# Nanobody mutants against a Malvaceae disease resistance family protein

The site poses a problem of mixed chemistry. Two acidic residues, Asp100 and Glu104, sit close to greasy ones: Met96, Val103, Val115, Pro116, Ile118 and Leu120. Alongside them runs a strand, Ser117 to Ile119, whose backbone can also form hydrogen bonds. A binder has to answer the negative charge, cover the nonpolar surface and meet the strand's backbone, all with the same few loops.

The target is a disease resistance protein family member from Malvaceae, and the sequence may be one domain of it. The binder is a nanobody of 118 residues. All the structures and outcomes below come from computation, not from the bench, and any of them may be mistaken.

Target sequence: MRGPNIVVSTLCNKCLKLGLRAFNGKKMVCSAECFPKLDSLTLLGLFYLEEWKVDEGAMPTLRHLEIENCRKLKMLPDGLRFITTLRYLKIERMPMAFQDKLVEGGEDFYKVQHVPSIILPTVYLSYDP

Starting nanobody: QVQLVESGGGLVQAGGSLRLSCAASGSISSFNSVGWYRQAPGKERELVAAIRISRDKTYYADSVKGRFTISRDNAKNTVYLQMNSLKPEDTAVYYCAARPRSVGERYWGQGTQVTVSS

Predicted complex (target, then binder):
């Protein structure tokens, strides 16, 4: 997926950053066996994204996930529970309701409880959708 | 390294009360959340109660709602679990766990035994 205005690429062929206007749809699907060598994924400012689905077997080597400023995204995809390689999850500038779901006792916690390092900021977006 | 030390466990009769303490070697303001887990013999460890430090938002498992209360004392760097109306089913080793705000794995205490006799 590519945006016409801003795409930040790393020097690593195992790293993907989807920034500003890179994806304009409401639903993103990562199917089984997608991105089989991907180590790092960053979702940055995908303003229209509401639903992210990750099938079992997607991104089988993923180690780092960052989600920043995806204001309409309601929840983490269920399929993250199958990505046992995931070591680092960072959430930045996301609504408080989103973050509440992924901490202890939240409805999304089971999806990421296997991740050793989860970084949640002390500064939250003030609006819930 | 932050150390967590649980205390307050013991033997108590059904219907009784205990208060567990989780004392941290550093400031609990540095944590995102603190949770109490329990593990009975042959069972998986389960989350019982949790508190988000920055917002005082609490969570309780359905099996303990109305009977258990999680709280904190920032001055003493301690998180508490007040357990009332104890049942034999509450018998377990209780563990305190803290999630840091920074990069890193959760900190775990060594656990304290709670035994509730009928």
């Amino acid at each position: 997926m590519r945006g016409p205005n801003i795409v930040v690429s790393t020097l690593c062929n195992k790293c993907l950053k989807l920034g500003l206007r890179a994806f304009n749809g409401k639903k993103m699907v990562c199917s089984a066996e997608c991105f089989p060598k991907l180590d790092s994924l960053t979702l940055l400012g995908l303003f229209y994204l509401e639903e992210w689905k990750v099938d079992e077997g997607a991104m089988p080597t993923l180690r780092h996930l960052e989600i920043e400023n995806c204001r309409k995204l309601k929840m983490l995809p269920d399929g993250l529970r199958f990505i046992t390689t995931l070591r680092y999850l960072k959430i930045e500038r996301m609504p408080m309701a989103f973050q509440d779901k992924l901490v202890e006792g939240g409805e999304d916690f089971y999806k990421v409880q296997h991740v050793p390092s989860i970084i949640l900021p002390t500064v939250y977006l003030s609006y819930d959708p | 390294q932050v150390q967590l030390v649980e205390s307050g466990g013991g033997l108590v009769q059904a219907g009784g009360s205990l208060r567990l303490s989780c004392a941290a070697s550093g400031s609990i303001s540095s944590f995102n959340s603190v949770g109490w887990y329990r593990q009975a013999p042959g069972k998986e460890r389960e989350l019982v109660a949790a508190i988000r430090i920055s917002r005082d938002k609490t969570y309780y498992a359905d099996s303990v709602k109305g009977r258990f209360t999680i709280s904190r004392d920032n001055a003493k760097n301690t998180v508490y679990l007040q357990m009332n109306s104890l049942k034999p089913e509450d018998t377990a080793v209780y563990y305190c766990a803290a999630r840091p705000r920074s990069v890193g794995e959760r900190y775990w205490g060594q656990g304290t035994q709670v035994t509730v006799s009928s």

Residues are counted sequentially along each chain, so the nanobody numbers do not follow an antibody numbering scheme.

In the starting model, the nanobody met the acidic residues mostly with basic side chains. Arg52 and Arg55 in CDR2 formed salt bridges with target Asp100, and Lys57 lay against the same residue. Arg99 and Arg106 in CDR3 formed salt bridges with target Glu104, which also took a hydrogen bond from Ser33 in CDR1 and contacts from Leu47 and Ala50. Tyr59 covered target Gly105. Further along CDR3, Val103 touched target Tyr88, the backbone of Gly104 hydrogen-bonded to target Ser117, and Glu105 rested on target Pro116. This design was the first parent. Each mutant was compared with the parent of its time, and replaced it only if it did better.

1. The first mutant carried two neighboring mutations in CDR1, Asn32 to Gly and Ser33 to Arg. In the parent, Asn32 only grazed target Val103 and Leu120, while Ser33 hydrogen-bonded to target Glu104. The double mutant was inferior by the score, and the parent stayed. The model could not place it reliably, so its new contacts cannot be read. An arginine might be expected to suit an acidic neighbor, but it is also far larger than serine, and the space there may not have allowed it. The two mutations were not separated.

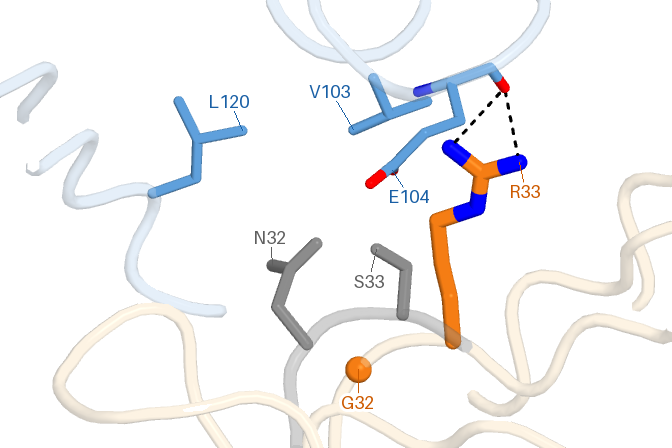
Asn32 to Gly and Ser33 to Arg near target Val103, Glu104 and Leu120, with old side chains in gray, new ones in orange and target residues in blue. Each close-up shows one of several predicted models, with close polar atoms joined by dashes; the text counts only contacts that most of the models share.

2. Asn32 to Gln was tried alone. It kept the amide group of asparagine and added one carbon to the side chain, at a position that had made only slight contact with target Val103 and Leu120. The mutation was predicted to improve binding, and this mutant became the parent. The Gln32 side chain now hydrogen-bonded to the backbone of target Ile118 and Leu120 and lay against Leu120. Arg52 also reached Leu120, and Arg99 gained a hydrogen bond to the backbone of Pro116, while Arg106 lost its salt bridge with Glu104. The likely reason is reach: the longer amide could get to backbone groups that asparagine did not.

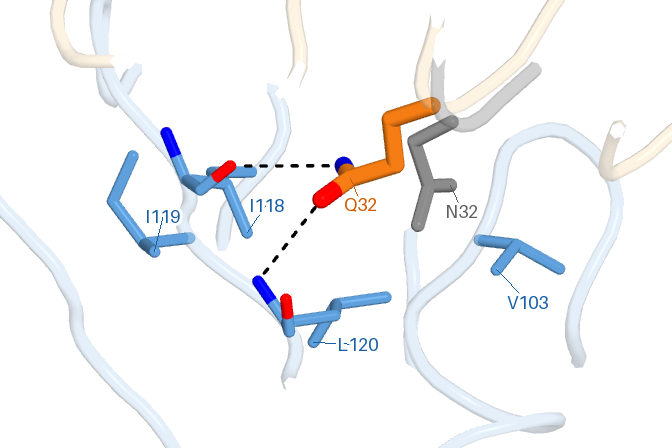
Asn32 to Gln near target Val103, Ile118, Ile119 and Leu120.

3. Two aromatic residues were placed side by side in CDR3 by Ser102 to Trp and Val103 to Tyr. Ser102 had made only marginal contact with target Ser117 and Ile119, and Val103 had touched Tyr88. Together the mutations were computed to be unfavorable, and the parent was kept. Both rings did find partners, Trp102 at target Thr122 and Tyr103 at Ile119. Arg52, however, lost its hydrogen bond to Gln99 and its contact with Leu120. The added bulk may have cost more at Arg52 than the rings returned, though the share of each mutation is unknown.

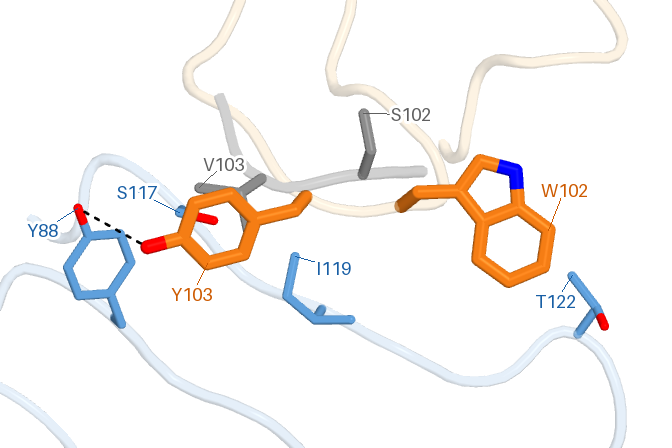
Ser102 to Trp and Val103 to Tyr near target Tyr88, Ser117, Ile119 and Thr122.

4. This mutant combined Arg52 to Gly in CDR2 with Ser102 to Tyr in CDR3. Arg52 was among the busiest residues of the parent: it hydrogen-bonded to target Gln99, formed a salt bridge with Asp100 and lay against Val103 and Leu120. Ser102 did little. The pair was predicted to be very harmful, and the parent stayed. No trustworthy arrangement of the complex came out of the model. Glycine has no side chain with which to replace any of the arginine's contacts, which probably accounts for part of the loss, but the tyrosine may have contributed.

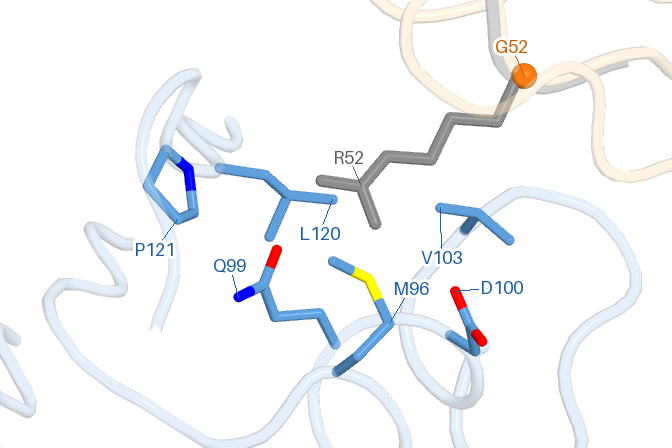
Arg52 to Gly, with the mutant laid onto the parent's pose, near target Met96, Gln99, Asp100, Val103, Leu120 and Pro121.

5. Ser54 to Val changed a CDR2 residue that had no steady contact with the target, swapping a small polar side chain for a nonpolar one. By the score the mutant was inferior, and it was not carried forward. Val54 came only within fleeting reach of target Thr122. Elsewhere, Val103 picked up Ile119, but Arg52 lost Leu120 and Arg99 lost its hydrogen bond to the backbone of Pro116. The new side chain found little to cover, and the losses at the two arginines may explain the result.

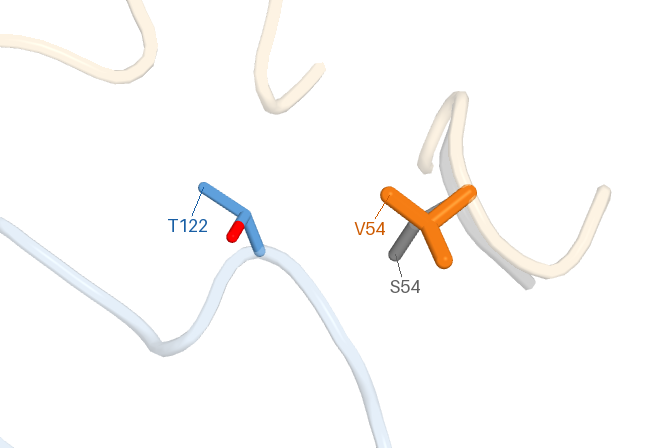
Ser54 to Val near target Thr122.

6. Here Gln32 to Glu was joined to Arg106 to Ala. In the parent, the Gln32 side chain held the backbone of target Ile118 and Leu120, and Arg106 had only a loose contact with Glu104. The double mutant was predicted to impair binding severely, so the parent remained. The modelled complex was too uncertain to show what replaced those contacts. Both mutations made the nanobody more negative at a site that already holds Asp100 and Glu104, so repulsion is a reasonable suspicion. Which of the two mattered more cannot be told.

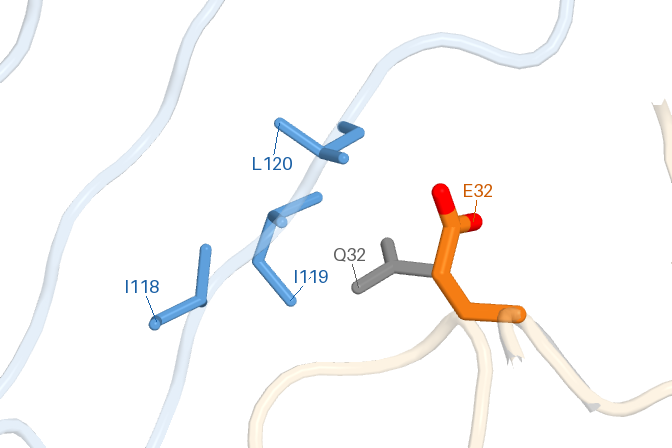
Gln32 to Glu, with the mutant laid onto the parent's pose, near target Ile118, Ile119 and Leu120.

7. Two arginines were replaced at once, by Arg55 to His in CDR2 and Arg99 to Val in CDR3. Arg55 lay against target Met96 and formed a salt bridge with Asp100. Arg99 formed a salt bridge with Glu104, hydrogen-bonded to the backbone of Pro116 and covered part of Ile118. The outcome was computed to be strongly unfavorable, and the parent was retained. Again the model settled on no dependable pose. Valine carries no charge and histidine is mostly neutral near pH 7, so both acidic residues probably lost a firm partner.

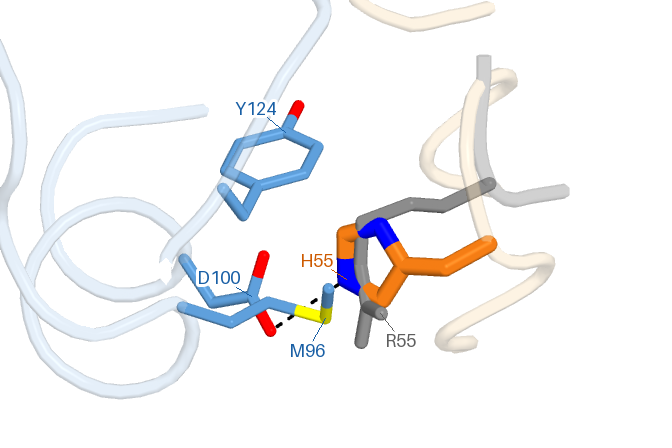
Arg55 to His near target Met96, Asp100 and Tyr124.

8. Ala50 to Lys and Arg52 to Asn came next, both in CDR2. Ala50 made a small contact with target Glu104, and Arg52 still had its full set of partners: Gln99, Asp100, Val103 and Leu120. The mutant was far inferior by the score, and the parent held its place. Its contacts could not be assigned with any confidence. Asparagine is shorter than arginine and uncharged, so it could not have kept the salt bridge with Asp100. The new lysine offered a positive charge, but evidently not enough to make up for the whole change.

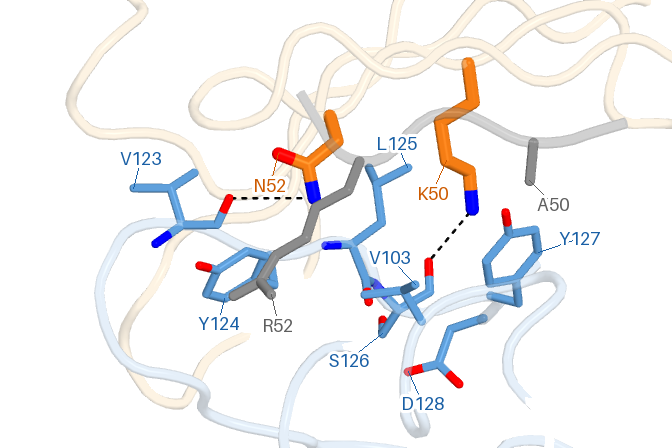
Ala50 to Lys and Arg52 to Asn, with target Val103 and the stretch from Val123 to Asp128.

9. Ser33 to Asn was a single mutation at the CDR1 serine that hydrogen-bonded to target Glu104. It was predicted to be harmful, and the parent stayed. Asn33 lay against target Val103 and Glu104 but no longer formed the hydrogen bond. There were gains as well, since Val103 of the nanobody touched Ile119 and Arg106 recovered its salt bridge with Glu104, yet Arg52 lost Leu120. The larger side chain seems to have traded a specific polar contact for a looser one.

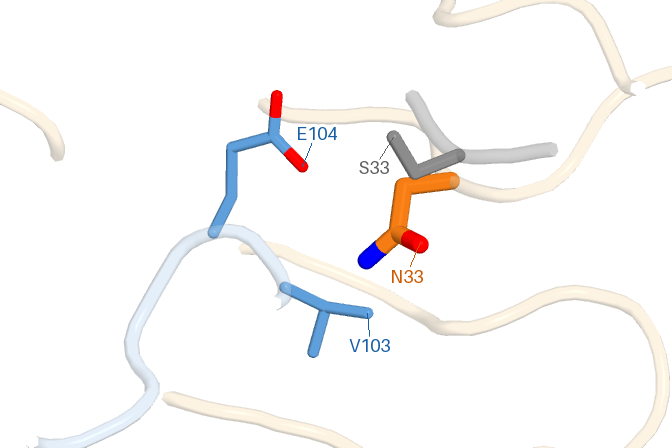
Ser33 to Asn near target Val103 and Glu104.

10. This mutant paired Ala50 to Tyr with Lys57 to His. Ala50 touched target Glu104, and Lys57 lay against Asp100. The combination was computed to be highly unfavorable and was dropped. The resulting pose was not reliable enough to interpret. Tyrosine is much bulkier than alanine, and histidine gives up most of the lysine's positive charge beside Asp100. Either could have done the damage.

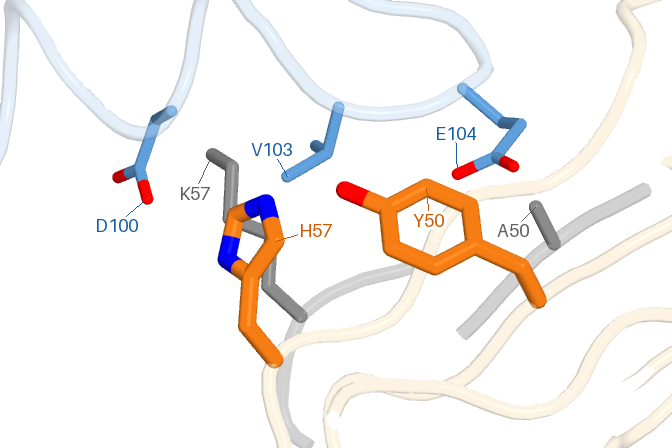
Ala50 to Tyr and Lys57 to His near target Asp100, Val103 and Glu104.

11. Tyr59 to Ser in CDR2 was combined with Gly104 to Ser in CDR3. Tyr59 covered target Gly105, and the backbone of Gly104 hydrogen-bonded to Ser117. The double mutant was inferior by the score, and the parent was kept. The nanobody shifted on the target. Ser59 hardly met Gly105, and Ser104 lay against Ile119. Gln32 and Ser33 moved onto Val103, and Tyr37 hydrogen-bonded to Glu104, but Gln32 lost both its backbone hydrogen bonds and its contact with Leu120. Losing the tyrosine's broad ring may have loosened the old arrangement, although the change at Gly104 could equally have moved it.

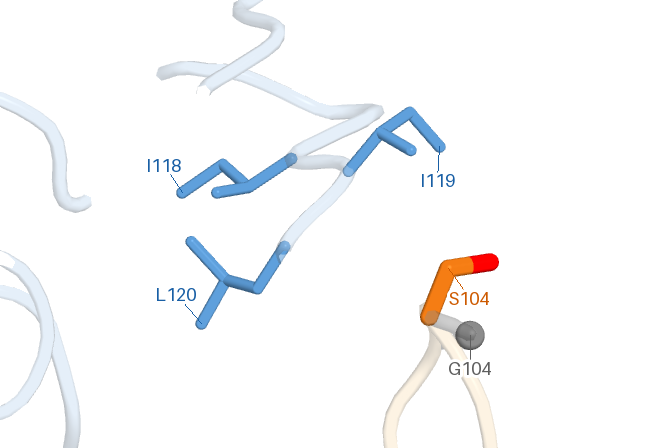
Gly104 to Ser, with the parent laid onto the mutant's pose, near target Ile118, Ile119 and Leu120.

12. Two neighbors of Gly104 were changed together, Val103 to Thr and Glu105 to Leu. Val103 had touched target Tyr88, and Glu105 had rested on Pro116. The pair was predicted to be helpful, and the mutant became the new parent. Leu105 covered both Pro116 and Ser117. The backbone of Thr103 now hydrogen-bonded to Ser117, taking over from Gly104, whose own backbone paired with that of Ile118. A nonpolar leucine is a more natural match for proline than a charged glutamate, which may be part of the reason. The contribution of Thr103 was not isolated.

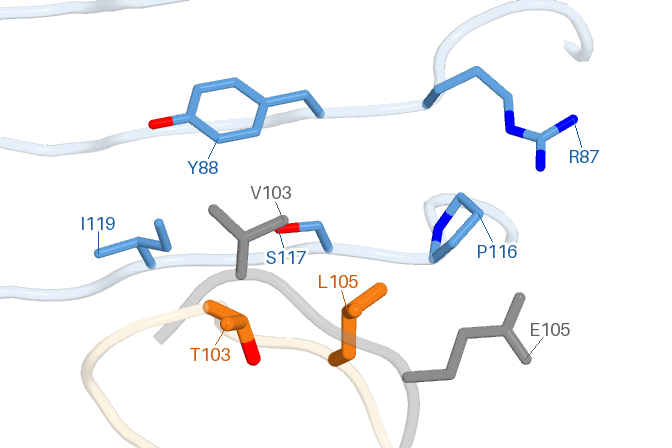
Val103 to Thr and Glu105 to Leu near target Arg87, Tyr88, Pro116, Ser117 and Ile119.

13. Pro100 to Asp altered a CDR3 residue, between Arg99 and Arg101, that had no steady contact with the target. The mutation was computed to be favorable, and its carrier became the parent. Yet Asp100 of the nanobody made no steady contact either, and the only recorded difference was that Arg55 no longer touched target Val123. The contacts do not explain this gain.

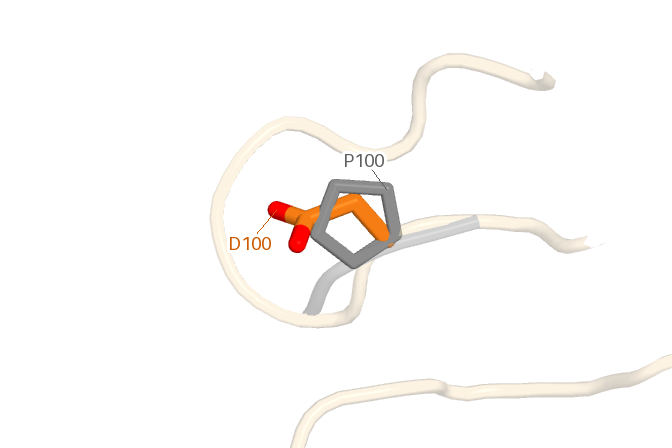
Pro100 to Asp, with no target residue close enough to be drawn.

14. Tyr59 to Pro returned to the CDR2 tyrosine that covered target Gly105. The mutant was predicted to impair binding, and the parent stayed. Pro59 still lay against Gly105, so that contact alone does not account for the result. The losses were nearby: Arg52 let go of Leu120, and Lys57 of Asp100. Proline is smaller than tyrosine and has no aromatic ring, and may have supported its surroundings less well.

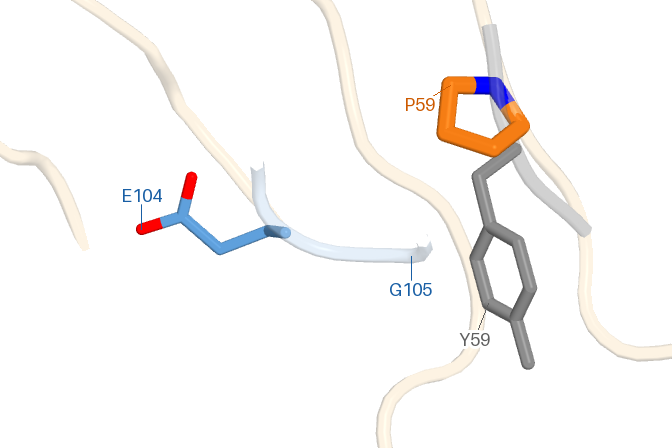
Tyr59 to Pro near target Glu104 and Gly105.

15. Arg99 to His tested the CDR3 arginine by itself. In the parent it formed a salt bridge with target Glu104, hydrogen-bonded to the backbone of Pro116 and lay against Ile118. The mutation was predicted to be very harmful and was rejected. His99 kept its contact with Ile118 and hydrogen-bonded to that residue's backbone, but the salt bridge and the bond to Pro116 were gone. Arg52 also lost Leu120, and Lys57 lost Asp100. Loss of the positive charge facing Glu104 is the most likely cause.

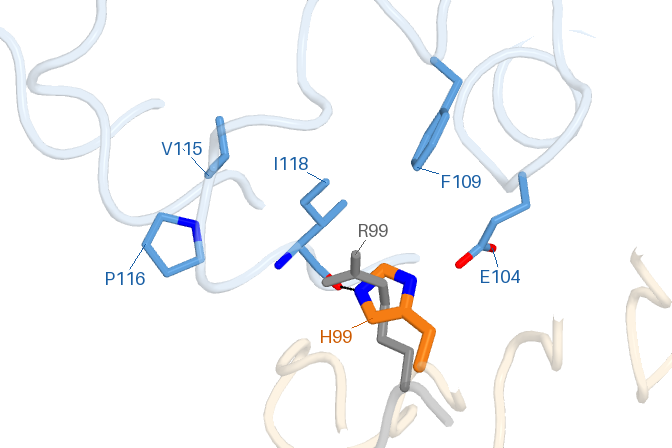
Arg99 to His near target Glu104, Phe109, Val115, Pro116 and Ile118.

The best design overall was therefore the mutant from paragraph 13, which combines Asn32 to Gln, Val103 to Thr, Glu105 to Leu and Pro100 to Asp. It was far superior to the starting nanobody by the score, and its interface was modelled with moderate confidence.

Final nanobody: QVQLVESGGGLVQAGGSLRLSCAASGSISSFQSVGWYRQAPGKERELVAAIRISRDKTYYADSVKGRFTISRDNAKNTVYLQMNSLKPEDTAVYYCAARDRSTGLRYWGQGTQVTVSS

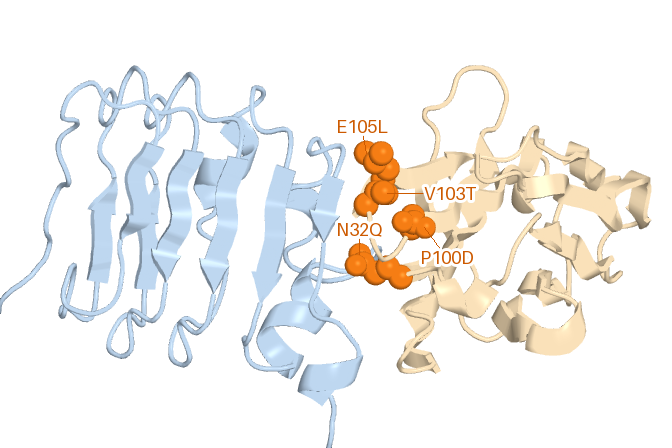
The whole final complex, with the target in pale blue, the nanobody in pale orange and the side chains that differ from the start as orange spheres.

**What this target wants from a binder**

The predictions favored a nanobody that answers the two acidic residues with well-placed positive charge. Arg99 had the clearest support, because histidine in its place was very harmful on its own. Arg52, Arg55 and Lys57 appeared to matter too, facing target Asp100, but each was replaced only alongside another mutation, so their separate weights remain open. Positive charge was not welcome everywhere: arginine at position 33 and lysine at position 50 both appeared in mutants that did worse, though never alone.

At position 32 the predictions favored a neutral side chain long enough to reach the strand's backbone. Glutamine served, while glutamate failed in company with the loss of Arg106. Position 33 seemed to want a small polar residue such as serine, since even asparagine was harmful. Position 50 probably suits something small like alanine, as both larger replacements came in failed pairs. Tyrosine was preferred at position 59, where proline alone was inferior and serine was inferior in a pair.

In CDR3, threonine at 103 and leucine at 105 were favored as a pair, with leucine covering target Pro116. Glycine at 104 is best left alone until serine has been tested there by itself. Aspartate at 100 was favored for reasons the contacts do not show. The predictions advise against bulky aromatics at 102, which appeared only in failed pairs, and against valine at 54. Mutants that did worse often lost the contact between Arg52 and target Leu120, so any new mutation is worth checking for its effect there, even when it sits elsewhere in the loops.